The target is the Ras-associating domain of adenylate cyclase from Lachancea kluyveri.

Target sequence: RRYAIRIFNIDDTFTTLSCTPNTTLQDMMPQLKRKFNVGQGSYQVSLKVGKLSKILRPTAKPILIQRRLLLLNGYLKSDPL

Starting antibody Fv, numbered sequentially along each chain: VH: EVQLVQSGAEVKKPGSSVKVSCKASGGSFEWSAFSWVRQAPGQGLEWMGGILVFFGSTNYAQKFQGRVTITADESTSTAYMELSSLRSEDTAVYYCARGDDLSRSFAASWGQGTLVTVSS VL: NFMLTQPHSVSESPGKTVTISCTRSSGSIGSNYVYWYQQRPGSAPTTVIYRNNKRPSGVPDRFSGSIDSSSNSASLTISGLKTEDEADYYCQSSDSSSDTDVFGGGTKLTVL

Here is the predicted structure of the unmutated complex.
């Protein structure tokens, strides 16, 4: 099944990509470079949840991370809501 | 099946440091949280700090801020707690506890404890 | 920061019911989940109640947890007391303002 995910640029513009739970950031990178009209080079994608931040590895699977975050409060031993 | 196995007992001199390990098996280490809790002889449980493994995010009790460092190594599925500038009042059993997903439970399992004795 | 205050000890006869209180000193007890741990001498703690009132698998249904907002406290209730319930009991909750955890001082349960 395919899902939509929104990826933001540093200038707060964004693009929406269609992907599957097995799609990696590495798989998405060529399309991200095109949609943001960026040059050659290495780029990183980070996840931000409130004050928490993580630079994601190229092997990260954004849909699986999103599903996991719906189960986590971003805080251990805290109420999820 | 989630299990936590801690490193063995240690005898330390005042002013030194100790690093206790907590090897986890089962579940998803990346999506776990770990807490470190100590218990001095005849005393209650005292929370020292914890880590969200995925984010690498730590929080420490104010009492231990500056003396405690909690880390996690995903490649070995091991959490660590290091306490520096040891004093005799740091003599305690040190426990690790593993929390599950936010939607299920927290300290789902406890390690067996590691006795750290600080004596001059 | 807040404190969780428990009675130092409680006792009751086999077959009876005991309630162990856990009173939060500031902020609402309902702001964060309360957890209860049992610790027998020489053993690691085990969880008997999580998320205020839920039991992990293997914990008998004679253990129950509750929240009372009017007294700003949580309670662990053990009915049908058995001698094997003799242990120390700790409540725990989180302080969302500092992202830290707080344990109660512990309660020694004696079954006479």
């Amino acid at each position: 099944r395919r899902y939509a995910i929104r990826i933001f640029n540093i200038d707060d513009t964004f693009t929406t990509l269609s992907c599957t739970p097995n799609t990696t950031l590495q798989d998405m990178m060529p399309q991200l470079k095109r949609k943001f009209n960026v040059g050659q080079g290495s780029y990183q994608v980070s996840l931000k949840v409130g004050k928490l931040s993580k630079i994601l590895r190229p092997t990260a699977k954004p849909i699986l991370i999103q599903r996991r975050l719906l189960l986590l409060n971003g805080y251990l031993k805290s109420d999820p809501l | 099946e989630v299990q936590l196995v801690q490193s063995g007992a240690e005898v330390k001199k005042p002013g030194s440091s100790v690093k206790v390990s907590c090897k986890a098996s089962g579940g998803s280490f990346e999506w776990s949280a770990f807490s470190w809790v100590r218990q001095a002889p005849g005393q209650g449980l005292e929370w020292m700090g914890g880590i969200l493994v995925f984010f690498g995010s730590t929080n420490y009790a104010q009492k231990f801020q500056g003396r405690v460092t909690i880390t996690a190594d995903e490649s070995t599925s091991t959490a660590y707690m290091e306490l520096s500038s040891l004093r005799s009042e740091d003599t305690a059993v040190y426990y690790c506890a593993r929390g599950d997903d936010l939607s299920r439970s927290f300290a789902a399992s406890w390690g067996q404890g590691t006795l750290v004795t600080v004596s001059s | 920061n807040f404190m969780l205050t428990q009675p130092h000890s409680v006792s009751e006869s086999p077959g009876k019911t005991v309630t162990i209180s856990c009173t939060r000193s500031s902020g609402s007890i309902g702001s964060n989940y309360v957890y209860w741990y049992q610790q027998r001498p020489g053993s690691a703690p085990t969880t008997v109640i999580y998320r205020n009132n839920k039991r992990p698998s293997g914990v008998p249904d004679r253990f129950s947890g509750s929240i009372d907002s009017s007294s700003n406290s949580a309670s662990l209730t053990i009915s049908g007391l058995k001698t094997e319930d003799e242990a120390d009991y700790y409540c725990q909750s989180s302080d969302s303002s500092s992202d830290t955890d707080v344990f109660g001082g512990g309660t020694k349960l004696t079954v006479l």

All structures and binding effects described here are computed predictions that experiments would have to confirm.

## Mutant 1: heavy 57 and 103

The heavy chain changes from S to L at position 57 in CDR-H2 and from S to Y at position 103 in CDR-H3. The calculation strongly disfavors the pair, so the starting design remains the current lead.

Heavy S57 only grazes target L52, and heavy S103 has no lasting partner. With the larger side chains, the antibody cannot be placed reliably on the target, so contacts cannot explain the loss or assign it to either mutation.

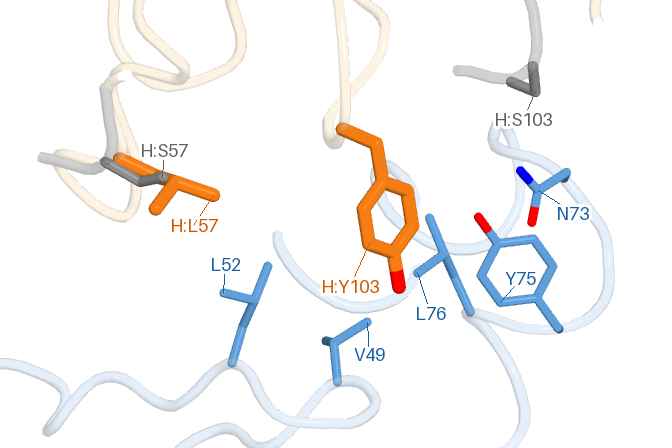
Heavy S to L at position 57 and S to Y at position 103 near target L52, Y75 and L76, with the old binder overlaid on the new pose, old side chains gray, new ones orange and target residues blue. In every panel, a dashed line is a polar contact in that particular model; the text goes by what most predictions agree on, which may be fewer bonds.

## Mutant 2: heavy 35

S to W at heavy position 35, in CDR-H1, is neither favored nor disfavored, and the current lead keeps serine.

The serine has no steady contact, whereas tryptophan lies against target L81 and hydrogen-bonds to its backbone. The antibody also shifts: heavy L102 reaches target R68 and heavy S105 forms a backbone hydrogen bond with target Y75, but heavy W31 leaves target I65 and heavy D100 approaches the like-charged target D79. These gains and costs may cancel.

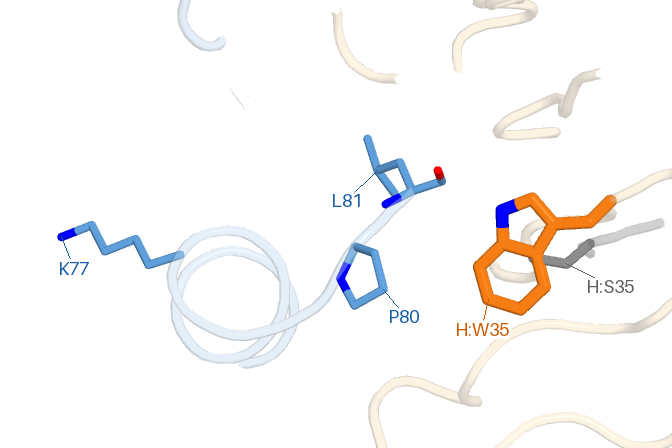
S to W at heavy position 35, with target K77, P80 and L81.

## Mutant 3: heavy 33 and light 101

This mutant combines A to Y at heavy position 33 (CDR-H1) with D to Q at light position 101 (CDR-L3). The calculation is indifferent, and neither is kept.

Neither original residue holds the target steadily. The tyrosine finds no partner either, and the glutamine merely brushes target D79. A shifted pose adds contacts elsewhere, including a salt bridge from heavy E74 to target R57, without a net predicted benefit.

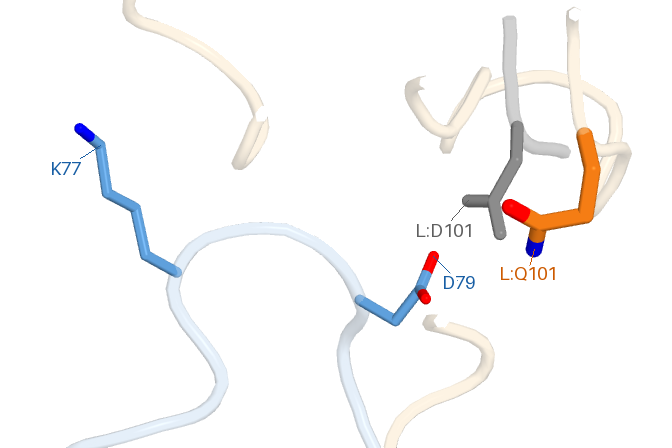
D to Q at light position 101, with target K77 and D79.

## Mutant 4: heavy 101 and 103

CDR-H3 receives D to A at heavy position 101 and S to P at heavy position 103. The calculation shows no clear preference, so the current lead stands.

Alanine gives up the aspartate's salt bridge with target R68 and its contact with target L72. In a shifted pose, proline rests against target Y75 and L76, where serine had no stable contact. New nonpolar packing may be compensating for the lost charge pair.

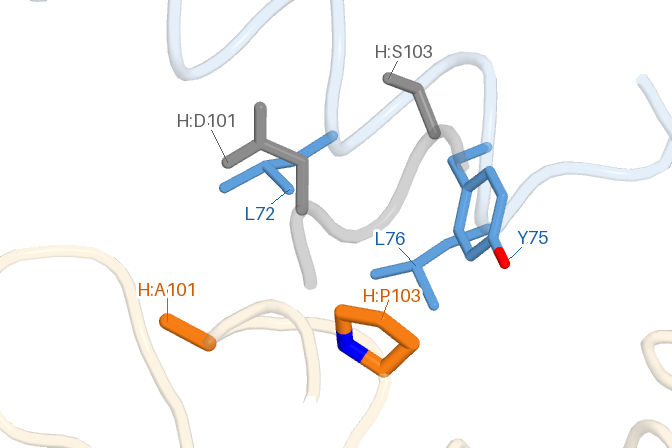
Heavy D to A at position 101 and S to P at position 103 near target L72, Y75 and L76, with the old binder overlaid on the new pose.

## Mutant 5: heavy 101

D to F at heavy position 101, in CDR-H3, is favored by the calculation, and this mutant becomes the current lead.

Phenylalanine also forfeits the salt bridge with target R68, but it keeps contact with target L72 and adds Y75, about one helical turn away. Nearby, heavy F106 gains target Y75, heavy F55 gains target L69, and heavy L102 moves from target L72 to R68. This single mutation suggests that the helix face suits a large hydrophobic ring better than a carboxylate, which is costly to bury. Alanine is presumably too short to offer the same packing.

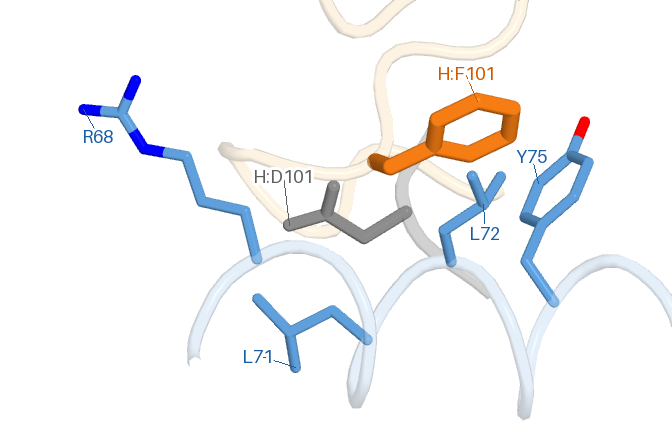
D to F at heavy position 101, with target R68, L71, L72 and Y75.

## Mutant 6: heavy 99 and 106

The next mutations, both in CDR-H3, are G to L at heavy position 99 and F to G at heavy position 106. Together they are neutral in the calculation and are not carried forward.

Leucine packs against target Y75, which glycine 99 hardly reaches, while removing the ring at 106 leaves only a glancing contact with the same tyrosine. The pair appears to trade one source of packing for another.

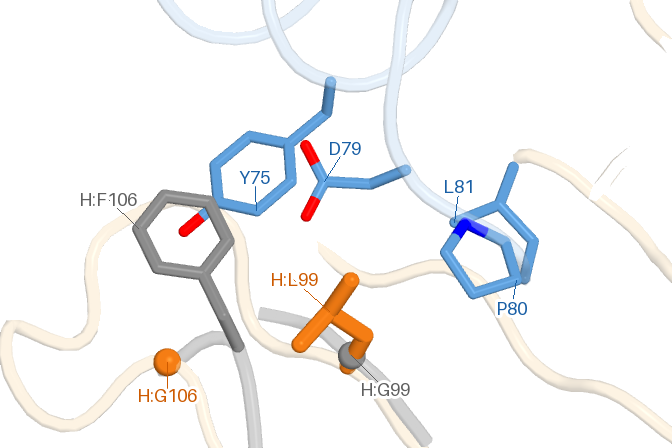
Heavy G to L at position 99 and F to G at position 106, with target Y75, D79, P80 and L81.

## Mutant 7: heavy 104 and light 32

R to K at heavy position 104 (CDR-H3) comes with N to D at light position 32 (CDR-L1). The calculation disfavors this mutant, leaving the current lead in place.

Heavy R104 only skims target L71, and lysine has no steady contact. Light N32 hydrogen-bonds to the backbone of target K77, a bond the aspartate loses. Unlike an amide, a carboxylate cannot donate a hydrogen bond, and it may be repelled by nearby target D79. That is a plausible cost, though the mutations are not tested separately.

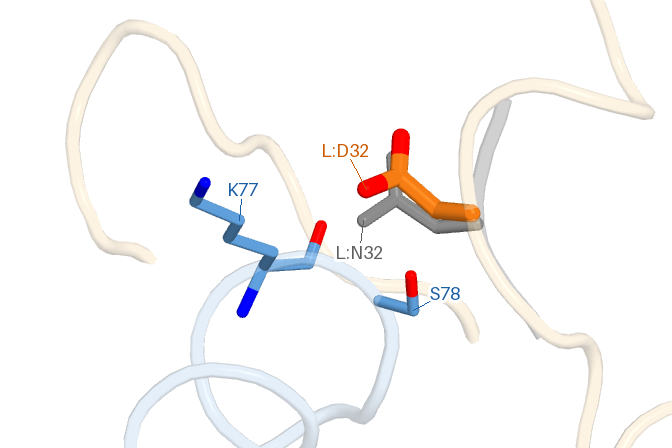
N to D at light position 32, with target K77 and S78.

## Mutant 8: heavy 99 and light 33

G to K at heavy position 99 (CDR-H3) is paired with Y to N at light position 33 (CDR-L1). The calculation favors the combination, and both enter the current lead.

Where glycine scarcely meets target Y75, lysine packs along target Y75 and L81 and hydrogen-bonds to Y75 and the backbone of P80 and L81. Its hydrocarbon stem and charged tip seem well matched to this mixed surface. Light N33 preserves the tyrosine's backbone-to-backbone bond with target S78 and adds hydrogen bonds to target S78 and D79. Either mutation, or both, could supply the gain.

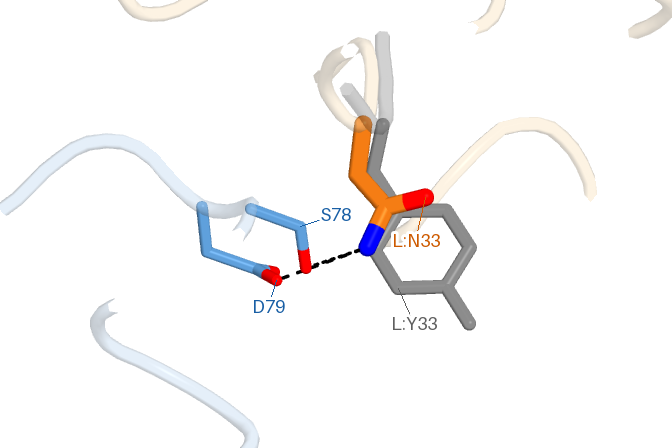
Y to N at light position 33, with target S78 and D79.

## Mutant 9: heavy 57 and light 94

S to Y at heavy position 57 (CDR-H2) together with S to Y at light position 94 (CDR-L3) is disfavored by the calculation. Both serines stay.

Heavy Y57 turns a marginal contact with target L52 into packing against K51 and L52, with a hydrogen bond to K51. Light Y94 extends the serine's contact with target P80 to S78 and D79. However, heavy K99 loses its hydrogen bond to target Y75, and heavy L52 leaves target L72. The added bulk may disturb interactions worth more than those it creates.

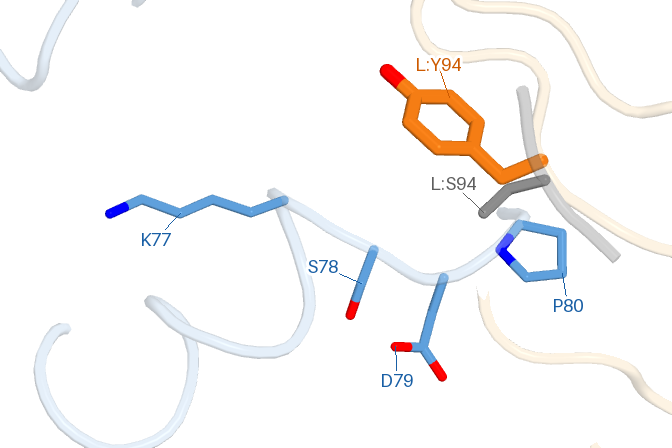
S to Y at light position 94, with target K77, S78, D79 and P80.

## Mutant 10: light 101

For D to E at light position 101, in CDR-L3, the calculation has no real preference, and aspartate is retained.

Both acids sit against target P80 and hydrogen-bond to the backbone of target L81. Some contacts rearrange elsewhere, but locally the longer side chain appears to do the same job.

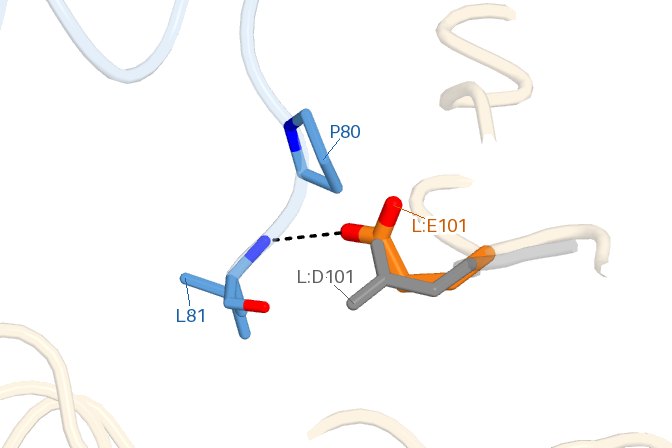
D to E at light position 101, with target P80 and L81.

## Mutant 11: heavy 55 and 106

The heavy chain takes F to W at position 55 (CDR-H2) and F to I at position 106 (CDR-H3). Favored by the calculation, this mutant becomes the current lead.

Tryptophan covers the same target residues as phenylalanine: L47, V49, L52, S53 and K54 on the strands, and L69 on the helix. Isoleucine likewise maintains contact with target Y75. Elsewhere, heavy A33 and L52 gain target L81, and heavy F54 gains target L69, although heavy L52 leaves target L72. The larger indole may fill its hydrophobic patch more fully, but neither mutation can be credited alone.

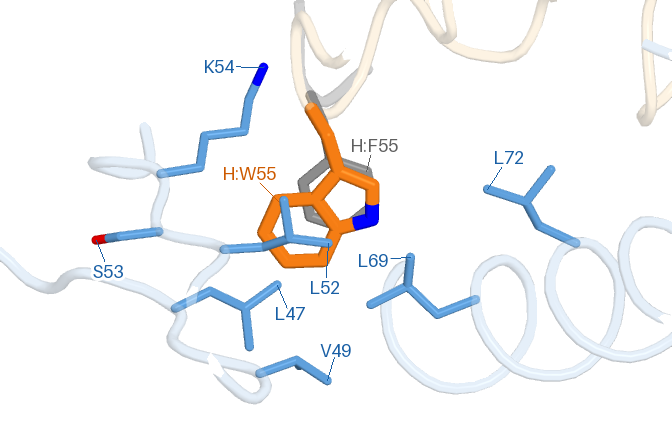
F to W at heavy position 55, with target L47, V49, L52, S53, K54 and L69.

## Mutant 12: light 35

Y to V at light position 35, in CDR-L1, leaves the calculation essentially unchanged and is not adopted.

Valine keeps the contact with target P80 but loses the tyrosine's packing and hydrogen bond with target D79. That bond seems dispensable here, or is offset as heavy L52 regains target L72 and light N32 bonds again to the backbone of target K77.

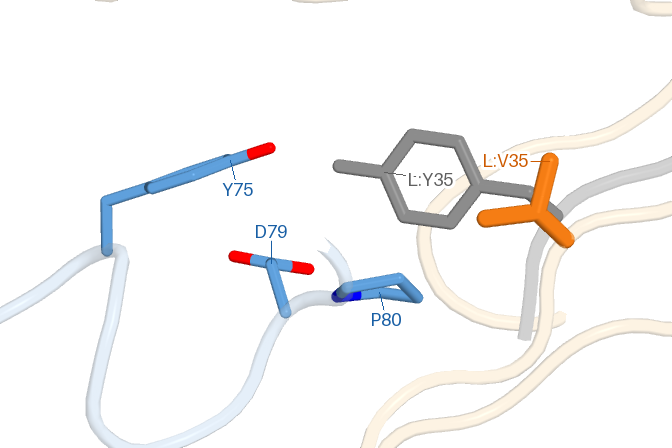
Y to V at light position 35, with target Y75, D79 and P80.

## Mutant 13: heavy 50 and 52

CDR-H2 receives G to Q at heavy position 50 and L to M at heavy position 52. The pair is strongly disfavored by the calculation and is dropped.

Glutamine presses against target L81, which glycine only approaches, and methionine adds target L72 to the leucine's contacts with L76 and L81. Meanwhile, hydrogen bonds disappear between heavy K99 and the target L81 backbone, and between light N33 and target S78. Mutant 12 loses these same bonds without penalty, so they do not explain so large a drop. Crowding around target L81 is one possibility.

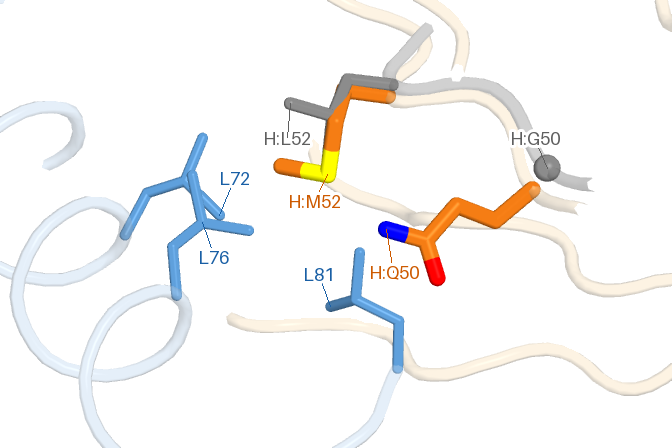
Heavy G to Q at position 50 and L to M at position 52, with target L72, L76 and L81.

## Mutant 14: light 51 and 93

The light chain changes from R to N at position 51 (CDR-L2) and from S to M at position 93 (CDR-L3). The calculation disfavors this by a wide margin, and the current lead holds.

Light R51 forms a salt bridge with target D79, which the shorter, neutral asparagine hardly reaches. Position 93 only grazes target P80 with either side chain. Heavy A33, L52 and K99 also lose interactions with target L81. Losing the charge pair is a likely contributor, though the methionine may share responsibility.

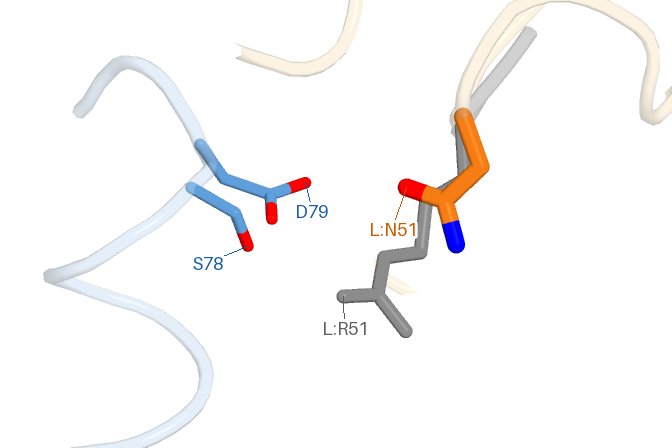
R to N at light position 51, with target S78 and D79.

## The resulting design

Mutant 11 is the best overall, strongly favored by the calculation over the start. It carries heavy F to W at position 55, G to K at 99, D to F at 101 and F to I at 106, plus light Y to N at 33.

Final sequence: VH: EVQLVQSGAEVKKPGSSVKVSCKASGGSFEWSAFSWVRQAPGQGLEWMGGILVFWGSTNYAQKFQGRVTITADESTSTAYMELSSLRSEDTAVYYCARKDFLSRSIAASWGQGTLVTVSS VL: NFMLTQPHSVSESPGKTVTISCTRSSGSIGSNNVYWYQQRPGSAPTTVIYRNNKRPSGVPDRFSGSIDSSSNSASLTISGLKTEDEADYYCQSSDSSSDTDVFGGGTKLTVL

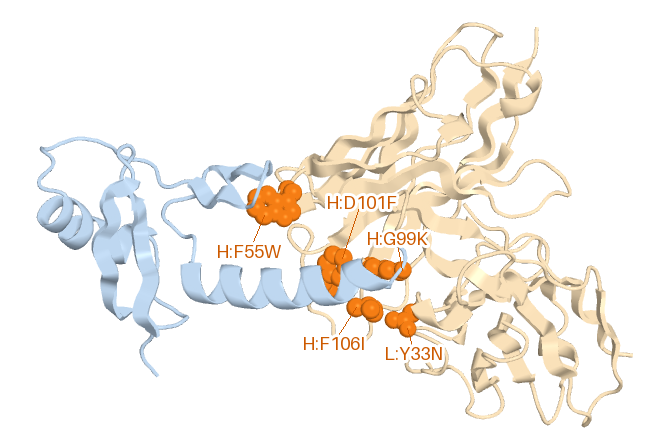
The final complex, with the target pale blue, the binder pale orange and side chains that differ from the start as orange spheres.

The predictions favor hydrophobic coverage of the target's strands and helix. Aromatic heavy F54 and W55 cover the patch around target L47 and L69, while heavy W31 lies on target I65, R68 and L69. Against target L72 and Y75, heavy 101 does better as phenylalanine than as an acid, supported by a nonpolar residue at heavy 106.

At the target's C-terminal end, the favored design uses polar partners: lysine at heavy 99 for target Y75 and the P80 and L81 backbone, an amide at light 33 for target S78 and D79, arginine at light 51 for target D79, and either acid at light 101 beside target P80 and L81.

The cautions all come from paired mutations. The predictions argue against removing the positive charge at light 51, placing an acid at light 32, replacing heavy G50 and L52 with longer side chains, or adding bulk at heavy 57 and light 94, even where the larger residues make new contacts.